Target, a fungal glutathione S-transferase: MASDSDAPITLYTFETPNGWKPSIVLEELNVRYNVKRLDISTNAQKEPWFLKINPNGRIPAIVDHQHGEFRVFESGAILLWLVQNYDPEHKLWPSDPKLQSEVMQWVMFQMAGVGPMQGQANHFALFTKEKVPYAIERYKNETKRLYMVLESQLDGQEYLVNNQYTIADITNFTWVLLHQLLDLDISDLPNLKAWLKRIAARPAVEKGLKVPQASKFMSDCLDALGKD

Starting design, a 79-residue minibinder: GEQEEYESSIAYFDQLLAAVEKIQFMMGESKDGEIILAQLQALKDEYIEAFENGDEEAQEEAVEQAQELAENMWEALFM

Predicted starting complex, target first:
Amino acid sequence: MASDSDAPITLYTFETPNGWKPSIVLEELNVRYNVKRLDISTNAQKEPWFLKINPNGRIPAIVDHQHGEFRVFESGAILLWLVQNYDPEHKLWPSDPKLQSEVMQWVMFQMAGVGPMQGQANHFALFTKEKVPYAIERYKNETKRLYMVLESQLDGQEYLVNNQYTIADITNFTWVLLHQLLDLDISDLPNLKAWLKRIAARPAVEKGLKVPQASKFMSDCLDALGKD
Amino acid sequence: GEQEEYESSIAYFDQLLAAVEKIQFMMGESKDGEIILAQLQALKDEYIEAFENGDEEAQEEAVEQAQELAENMWEALFM
């Protein structure tokens, strides 16, 4: 996408499940933004200039030019900032404080549970020289258990909170979509599968998953969902 | 022994190459996946040459560099 010097948001990102969360939200809210792709092959996210934006040296992060160059890091915090400041129609964020709490409960469920457990499963299954079968099994089983909690929450509704599409769904969606990387079988989770298809079919999600660029893996994942 | 460690190290390089090939589709048509694959292949080639030359220090260095690359990649993608 061409640079827009008047865009309120600069998004620092890469093709990752965390990186897709803010791009999906920005597309859903029709907020203009510039994309800065950080090259992980050179560890660009660890360079001193980026550490001033995110001291933990990770993507995604944003700078909000419309709010005094305000920087936000942590994908869940970014999503909350965006809906608090750019969602006046409450497309992704309910106005009722109790419902807002429920949305944040499921956002934090992903940030503290699904992400770390699935990420560690990826680590031990795919990236370590020393094989630790107990660790692989432990993290894969906890990931599947967390998916089963999502499955139960989706019984009788289309979305996680009050049958409304919110940042709670987006936060979990990008990670659950990657279950195939660990060959986790979700054929026994029909509500979760239907929820994946429902969210994936949204035009803004299709656009947001192509940020910073399109990927064959995501196209194949989406095709597999359609065939089921 | 020496042959067992060689086979274990080769298996690890092949595991990483396979993992990166699977993951590079997430990175789209960018050069990042190609760069990482080339780096891993070069480390594997350096390891094999070091083994053929009896250079244990170079063998260990190649494996350590592959482990560092893998850790950095995992953190960047999934943390």

The site combined a hydrophobic patch around target L126, F127 and L181 with a neighboring surface formed by F14, I40 and the charged R37, D39 and R58. Binder helices 1 and 3 flanked target F127, while the start of helix 2 lay near target R37. All structures and binding effects described here were computed, and no binder was made or tested. Each change was compared with the reference, the best design up to that point.

## Trial 1: F25->W

Binder F25, in helix 1, rested against target K216 and F217. Enlarging it to tryptophan was predicted to be neutral. W25 still touched F217 and added a backbone hydrogen bond to it, but binder K22 lost its bonds to target L181 and D183, possibly offsetting any gain.

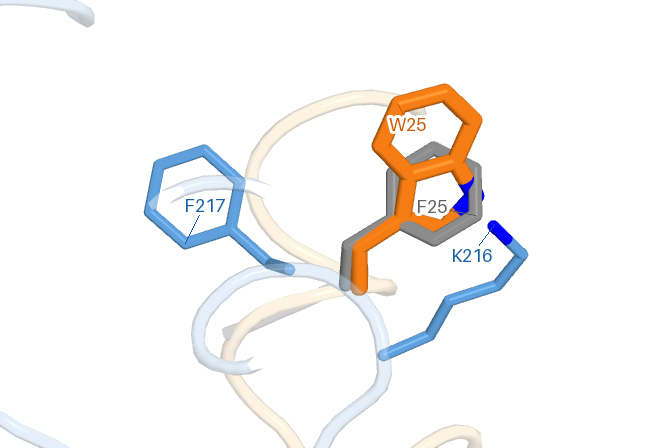
F25->W beside target K216 and F217, with the old side chain gray, the new one orange and target residues blue. Dashes in these pictures mark polar contacts in a single prediction; the discussion ignores those that don't recur across predictions.

## Trial 2: Y12->L

Binder Y12, in helix 1, hydrogen-bonded to the target F127 backbone and lay along T128 and K129. Predicted affinity was lower with leucine. L12 reached only K129, suggesting that this loop needed the length and hydroxyl of tyrosine.

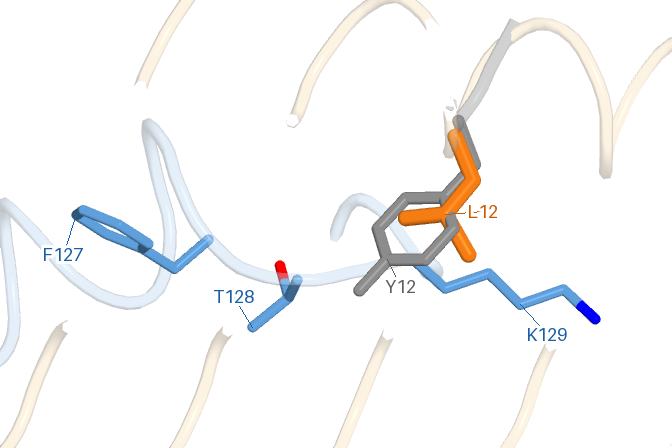
Y12->L with target F127, T128 and K129.

## Trial 3: A19->V

The methyl group of binder A19, in helix 1, only grazed target L126. Valine was predicted to stabilize the complex and became part of the reference. V19 met both L126 and F127, probably filling a hydrophobic gap, although binder K22 lost its bonds to target L181 and D183.

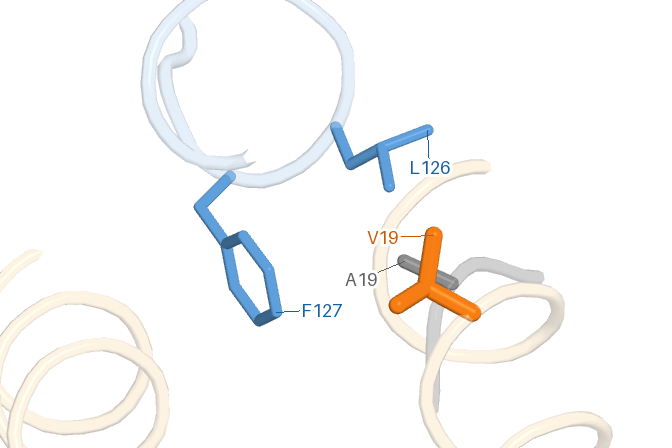
A19->V next to target L126 and F127.

## Trial 4: F25->I

Isoleucine replaced the binder ring that contacted target K216 and F217. The calculation favored neither version. I25 preserved both contacts and the backbone hydrogen bonds, so an aromatic ring appeared unnecessary for them.

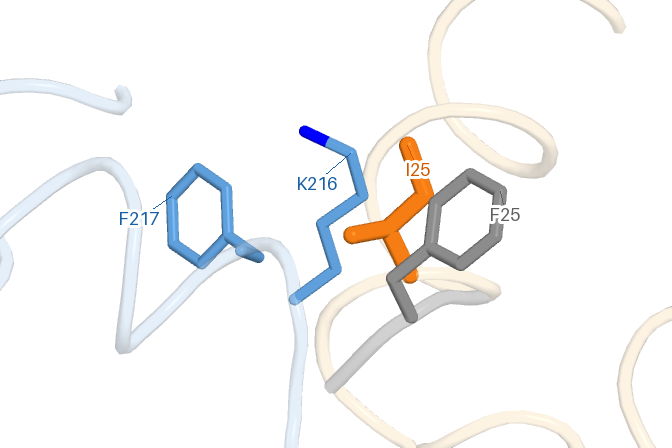
F25->I with target K216 and F217.

## Trial 5: L16->N

Binder L16, in helix 1, sat against target F127. The change to asparagine was predicted to be deleterious. N16 made only marginal contact, and its short, polar side chain was probably a poor partner for the ring.

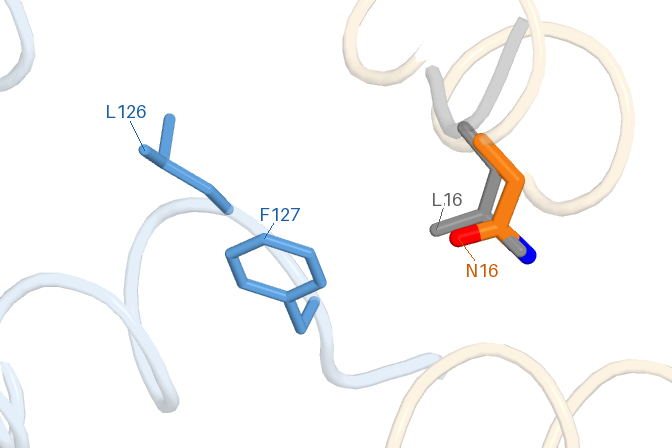
L16->N near target L126 and F127.

## Trial 6: D32->T

Binder D32, in helix 2, formed a salt bridge with target R37, hydrogen-bonded to the I40 backbone and touched F14 and the like-charged D39. Threonine gave higher predicted affinity and was retained. T32 hydrogen-bonded to both R37 and D39. Replacing repulsion with a hydrogen bond apparently outweighed losing the salt bridge.

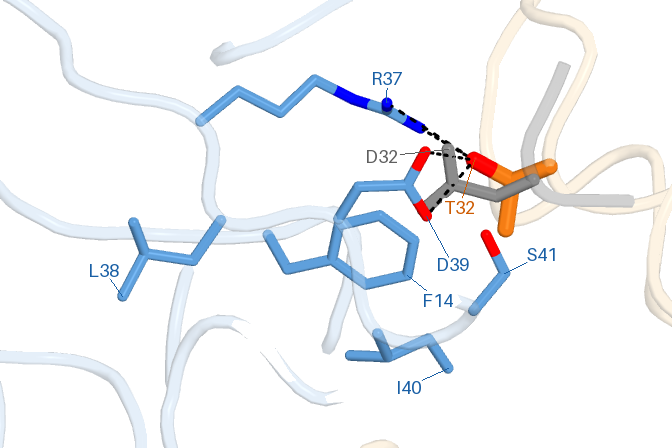
D32->T among target F14, R37, D39 and I40.

## Trial 7: Y12->K

Lysine replaced the binder tyrosine that spanned target F127 to K129. It was strongly disfavored by the calculation. K12 formed a salt bridge with target E130 but lacked the hydrogen bond to F127, and binder E5, S8 and Q15 each lost a polar contact. A positive charge beside target K129 may have unsettled this stretch.

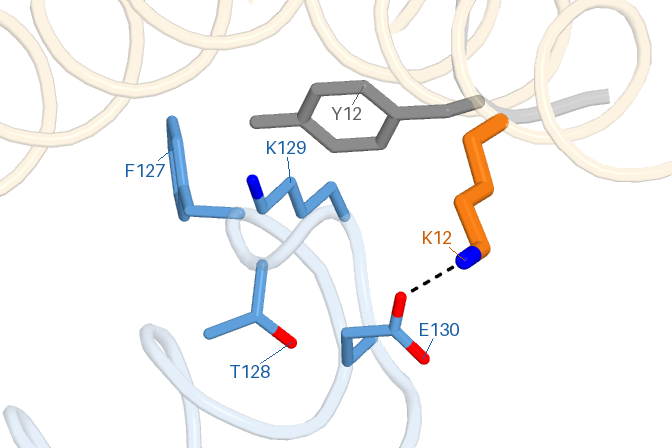
Y12->K with target F127, T128, K129 and E130.

## Trial 8: F25->H

Binder F25 touched target K216 and F217 and hydrogen-bonded through its backbone to S215 and K216. The histidine variant was superior by the score and became the reference. H25 kept only the F217 contact, and binder M27 and S30 lost hydrogen bonds to target R37. However, binder K22 now bonded to the target Q180 and L181 backbones and to D183. The benefit may have come from this repositioning.

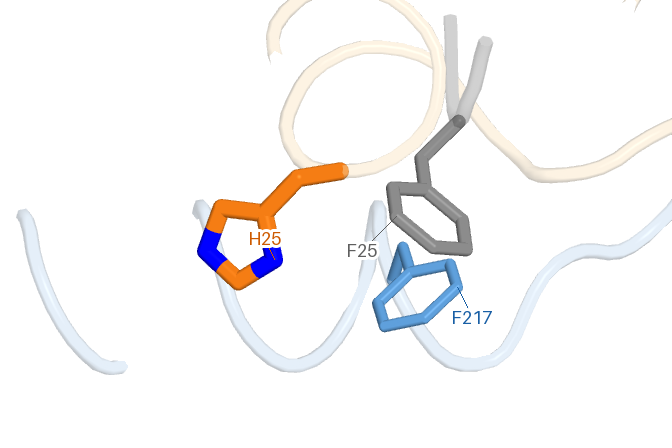
F25->H beside target F217, with the old binder overlaid on the new pose.

## Trial 9: T32->D

Binder T32, which hydrogen-bonded to target R37 and D39, was returned to aspartate. This was predicted to destabilize the complex substantially. The R37 salt bridge reappeared, but so did the like-charge pairing with D39, and binder K22 lost its bonds to target L181 and D183. Both directions of the exchange thus pointed to a cost for negative charge here.

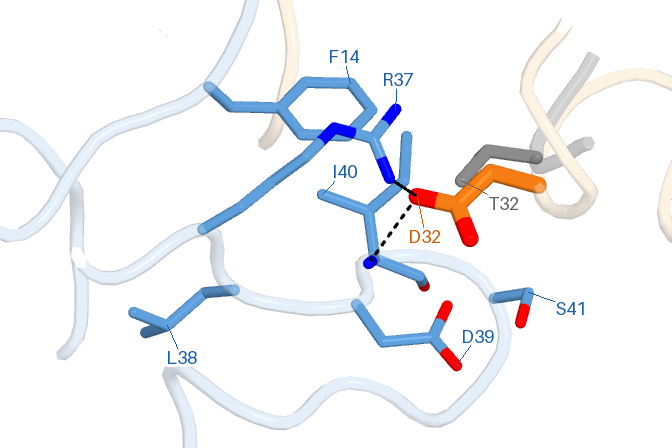
T32->D among target F14, R37, D39, I40 and S41.

## Trial 10: L77->A

Binder L77, in helix 3, nestled against target F14 and I40. Truncation to alanine lowered predicted affinity. A77 touched only target T16, presumably being too short to cover the two hydrophobic side chains.

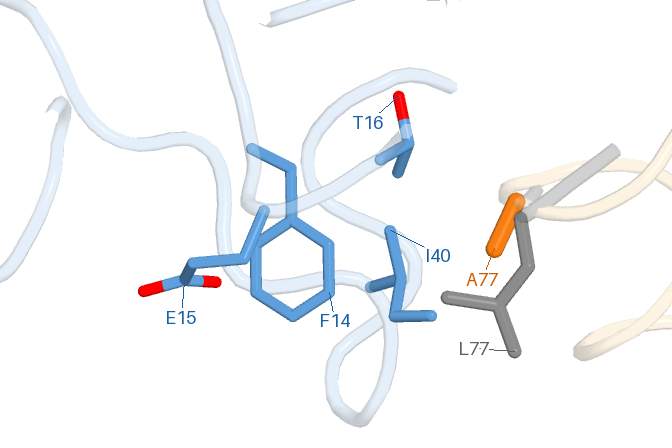
L77->A with target F14, T16 and I40.

## Trial 11: E5->F

Binder E5, early in helix 1, formed a salt bridge with target K129. Phenylalanine left predicted affinity essentially unchanged. F5 had no persistent target contact, implying that this peripheral salt bridge contributed little.

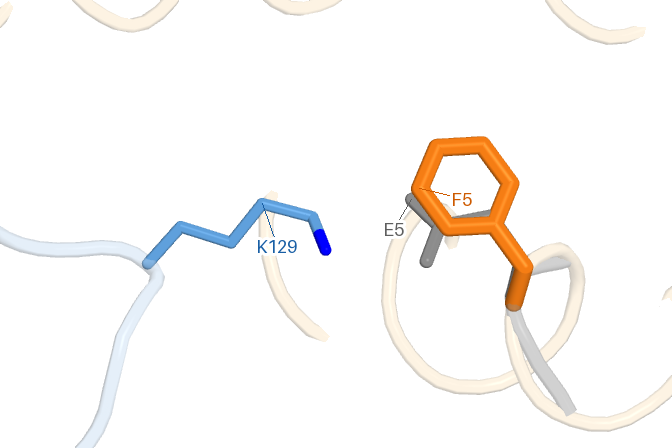
E5->F near target K129.

## Trial 12: E5->D

Aspartate shortened the binder side chain that paired with target K129 while preserving its charge. The variant was level with the reference by the score. D5 did not hold the salt bridge, which again appeared dispensable.

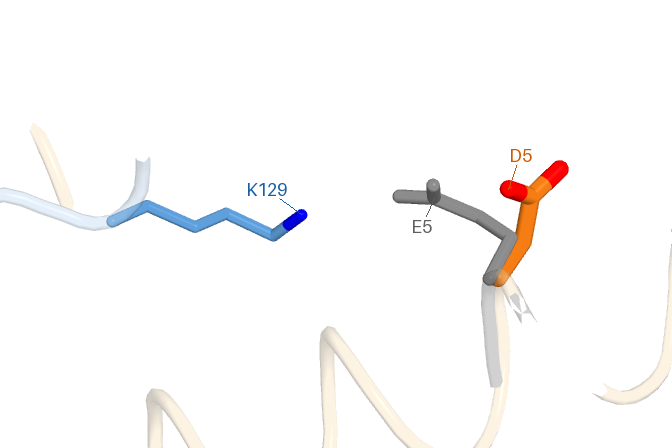
E5->D near target K129.

## Trial 13: A70->H

Binder A70, in helix 3, lay directly against target F127. Histidine was predicted to be highly deleterious. The complex could not be modelled reliably, so its contacts were unknown. A ring was plausibly too large for the space occupied by a methyl group.

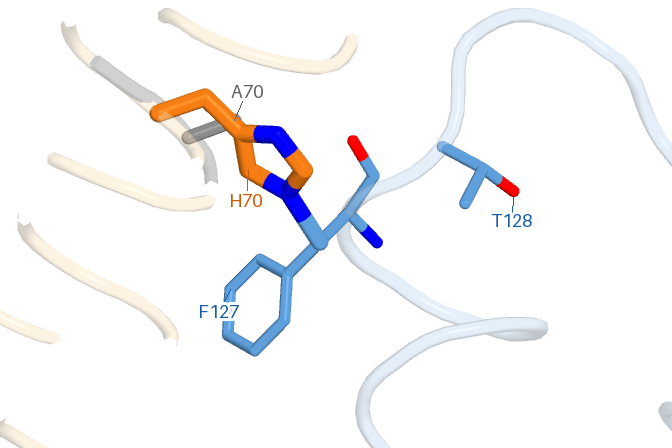
A70->H beside target F127 and T128.

## Trial 14: F78->D

Binder F78, at the end of helix 3, occupied a pocket lined by target P17, N122, F127, W175 and L181. With aspartate, predicted affinity was far lower. D78 instead formed hydrogen bonds with target N18 and a salt bridge with R58, while binder M79 lost its contacts with both. These polar bonds apparently could not compensate for vacating a largely hydrophobic pocket.

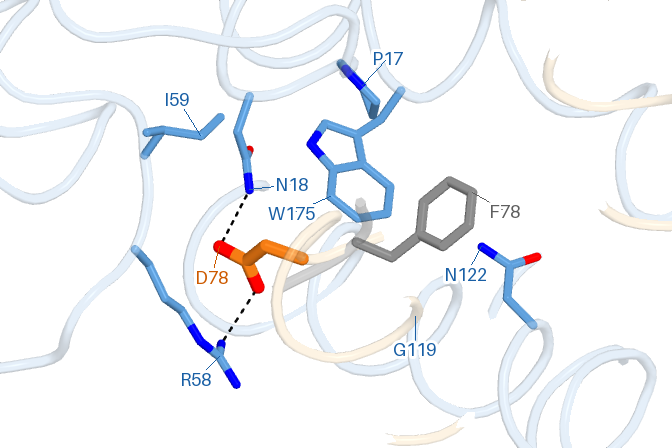
F78->D with target P17, N18, R58, N122 and W175.

## Trial 15: L16->V

Valine replaced the binder leucine adjoining target F127. The calculation disfavored it. V16 scarcely reached the ring, and binder A70 also lost contact with it. Together with the asparagine result, this suggested that the position needed reach as well as hydrophobicity.

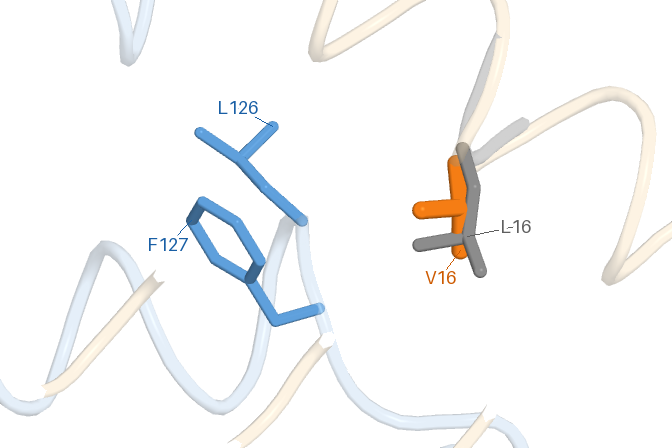
L16->V near target L126 and F127.

## Trial 16: I36->R

Binder I36, in helix 2, touched target S41. The arginine variant was greatly inferior by the score. R36 still touched S41, so its own contacts did not explain the result. Binder K22 and T32 lost hydrogen bonds to target L181 and R37, respectively, perhaps because the long, charged side chain disturbed the binder's fit.

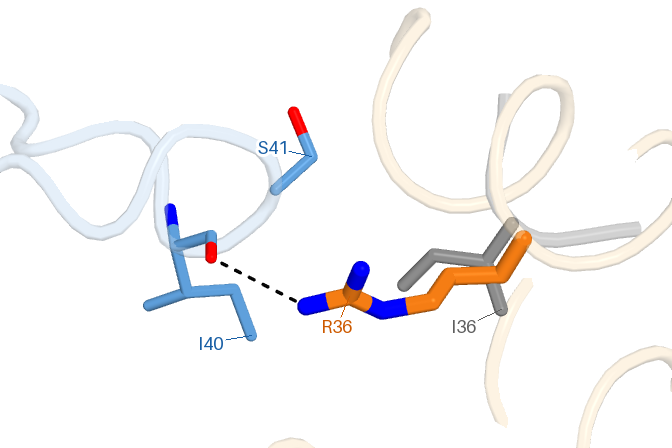
I36->R with target I40 and S41.

## Trial 17: F78->V

Valine replaced the binder ring seated among target P17, N122, F127, W175 and L181. A large destabilization of the complex was predicted. V78 retained N122, F127 and L181 but no longer reached P17 or W175. Hydrophobicity without sufficient bulk therefore seemed inadequate for this pocket.

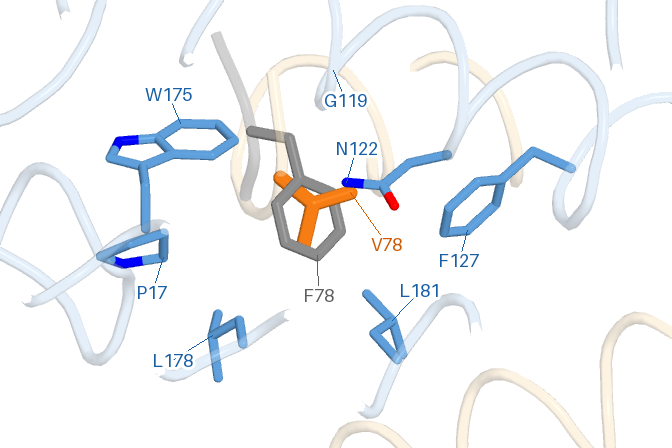
F78->V among target P17, N122, F127, W175 and L181.

## Trial 18: E29->N

Binder E29, in the loop between helices 1 and 2, had no lasting contact with the target. Asparagine was predicted to be neutral and was not adopted. N29 touched target F14 and E15, but these contacts apparently added little.

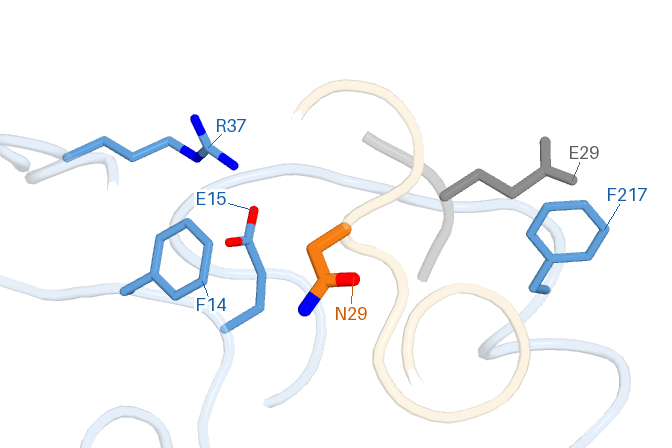
E29->N with target F14, E15, R37 and F217.

## Final design

The best design came from trial 8 and combined A19->V, F25->H and D32->T. Its predicted affinity was far higher than that of the starting design, and its interface was modelled with confidence.

Final sequence: GEQEEYESSIAYFDQLLAVVEKIQHMMGESKTGEIILAQLQALKDEYIEAFENGDEEAQEEAVEQAQELAENMWEALFM

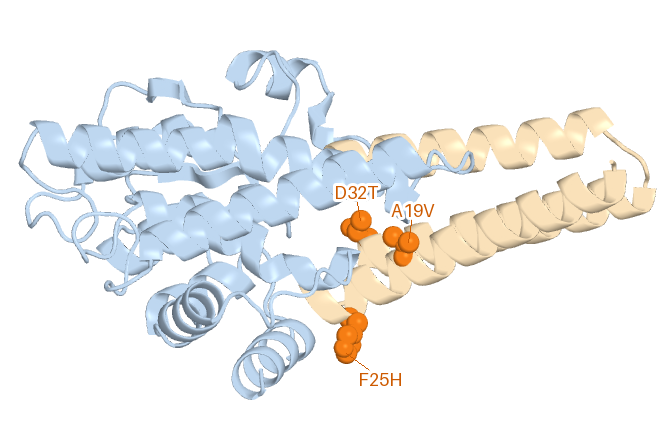
The final complex, with the target pale blue, the binder pale orange and the side chains that differ from the start as orange spheres.

## What the predictions favored

The predictions favored a close hydrophobic fit around target F127, using leucine at binder position 16, valine at 19, a small alanine at 70 and a large phenylalanine at 78 to fill the adjoining pocket. Binder W74 also made extensive contacts there but was never varied. Leucine at binder position 77 covered target F14 and I40, and isoleucine was preferred to arginine at 36.

Among the polar contacts, the calculation favored tyrosine at binder position 12 to bond with the target backbone, and an uncharged threonine at 32 to engage both target R37 and D39. Histidine was the best residue tried at 25, possibly by helping binder K22 reach target Q180, L181 and D183. Binder positions 5 and 29 tolerated the changes tried.

The changes to avoid were shortening binder residues 16, 77 or 78, adding bulk at 70, removing the tyrosine at 12, and placing charge at 32, 36 or 78. New salt bridges did not make up for a lost hydrophobic fit, a lost backbone hydrogen bond or a nearby like charge in these predictions.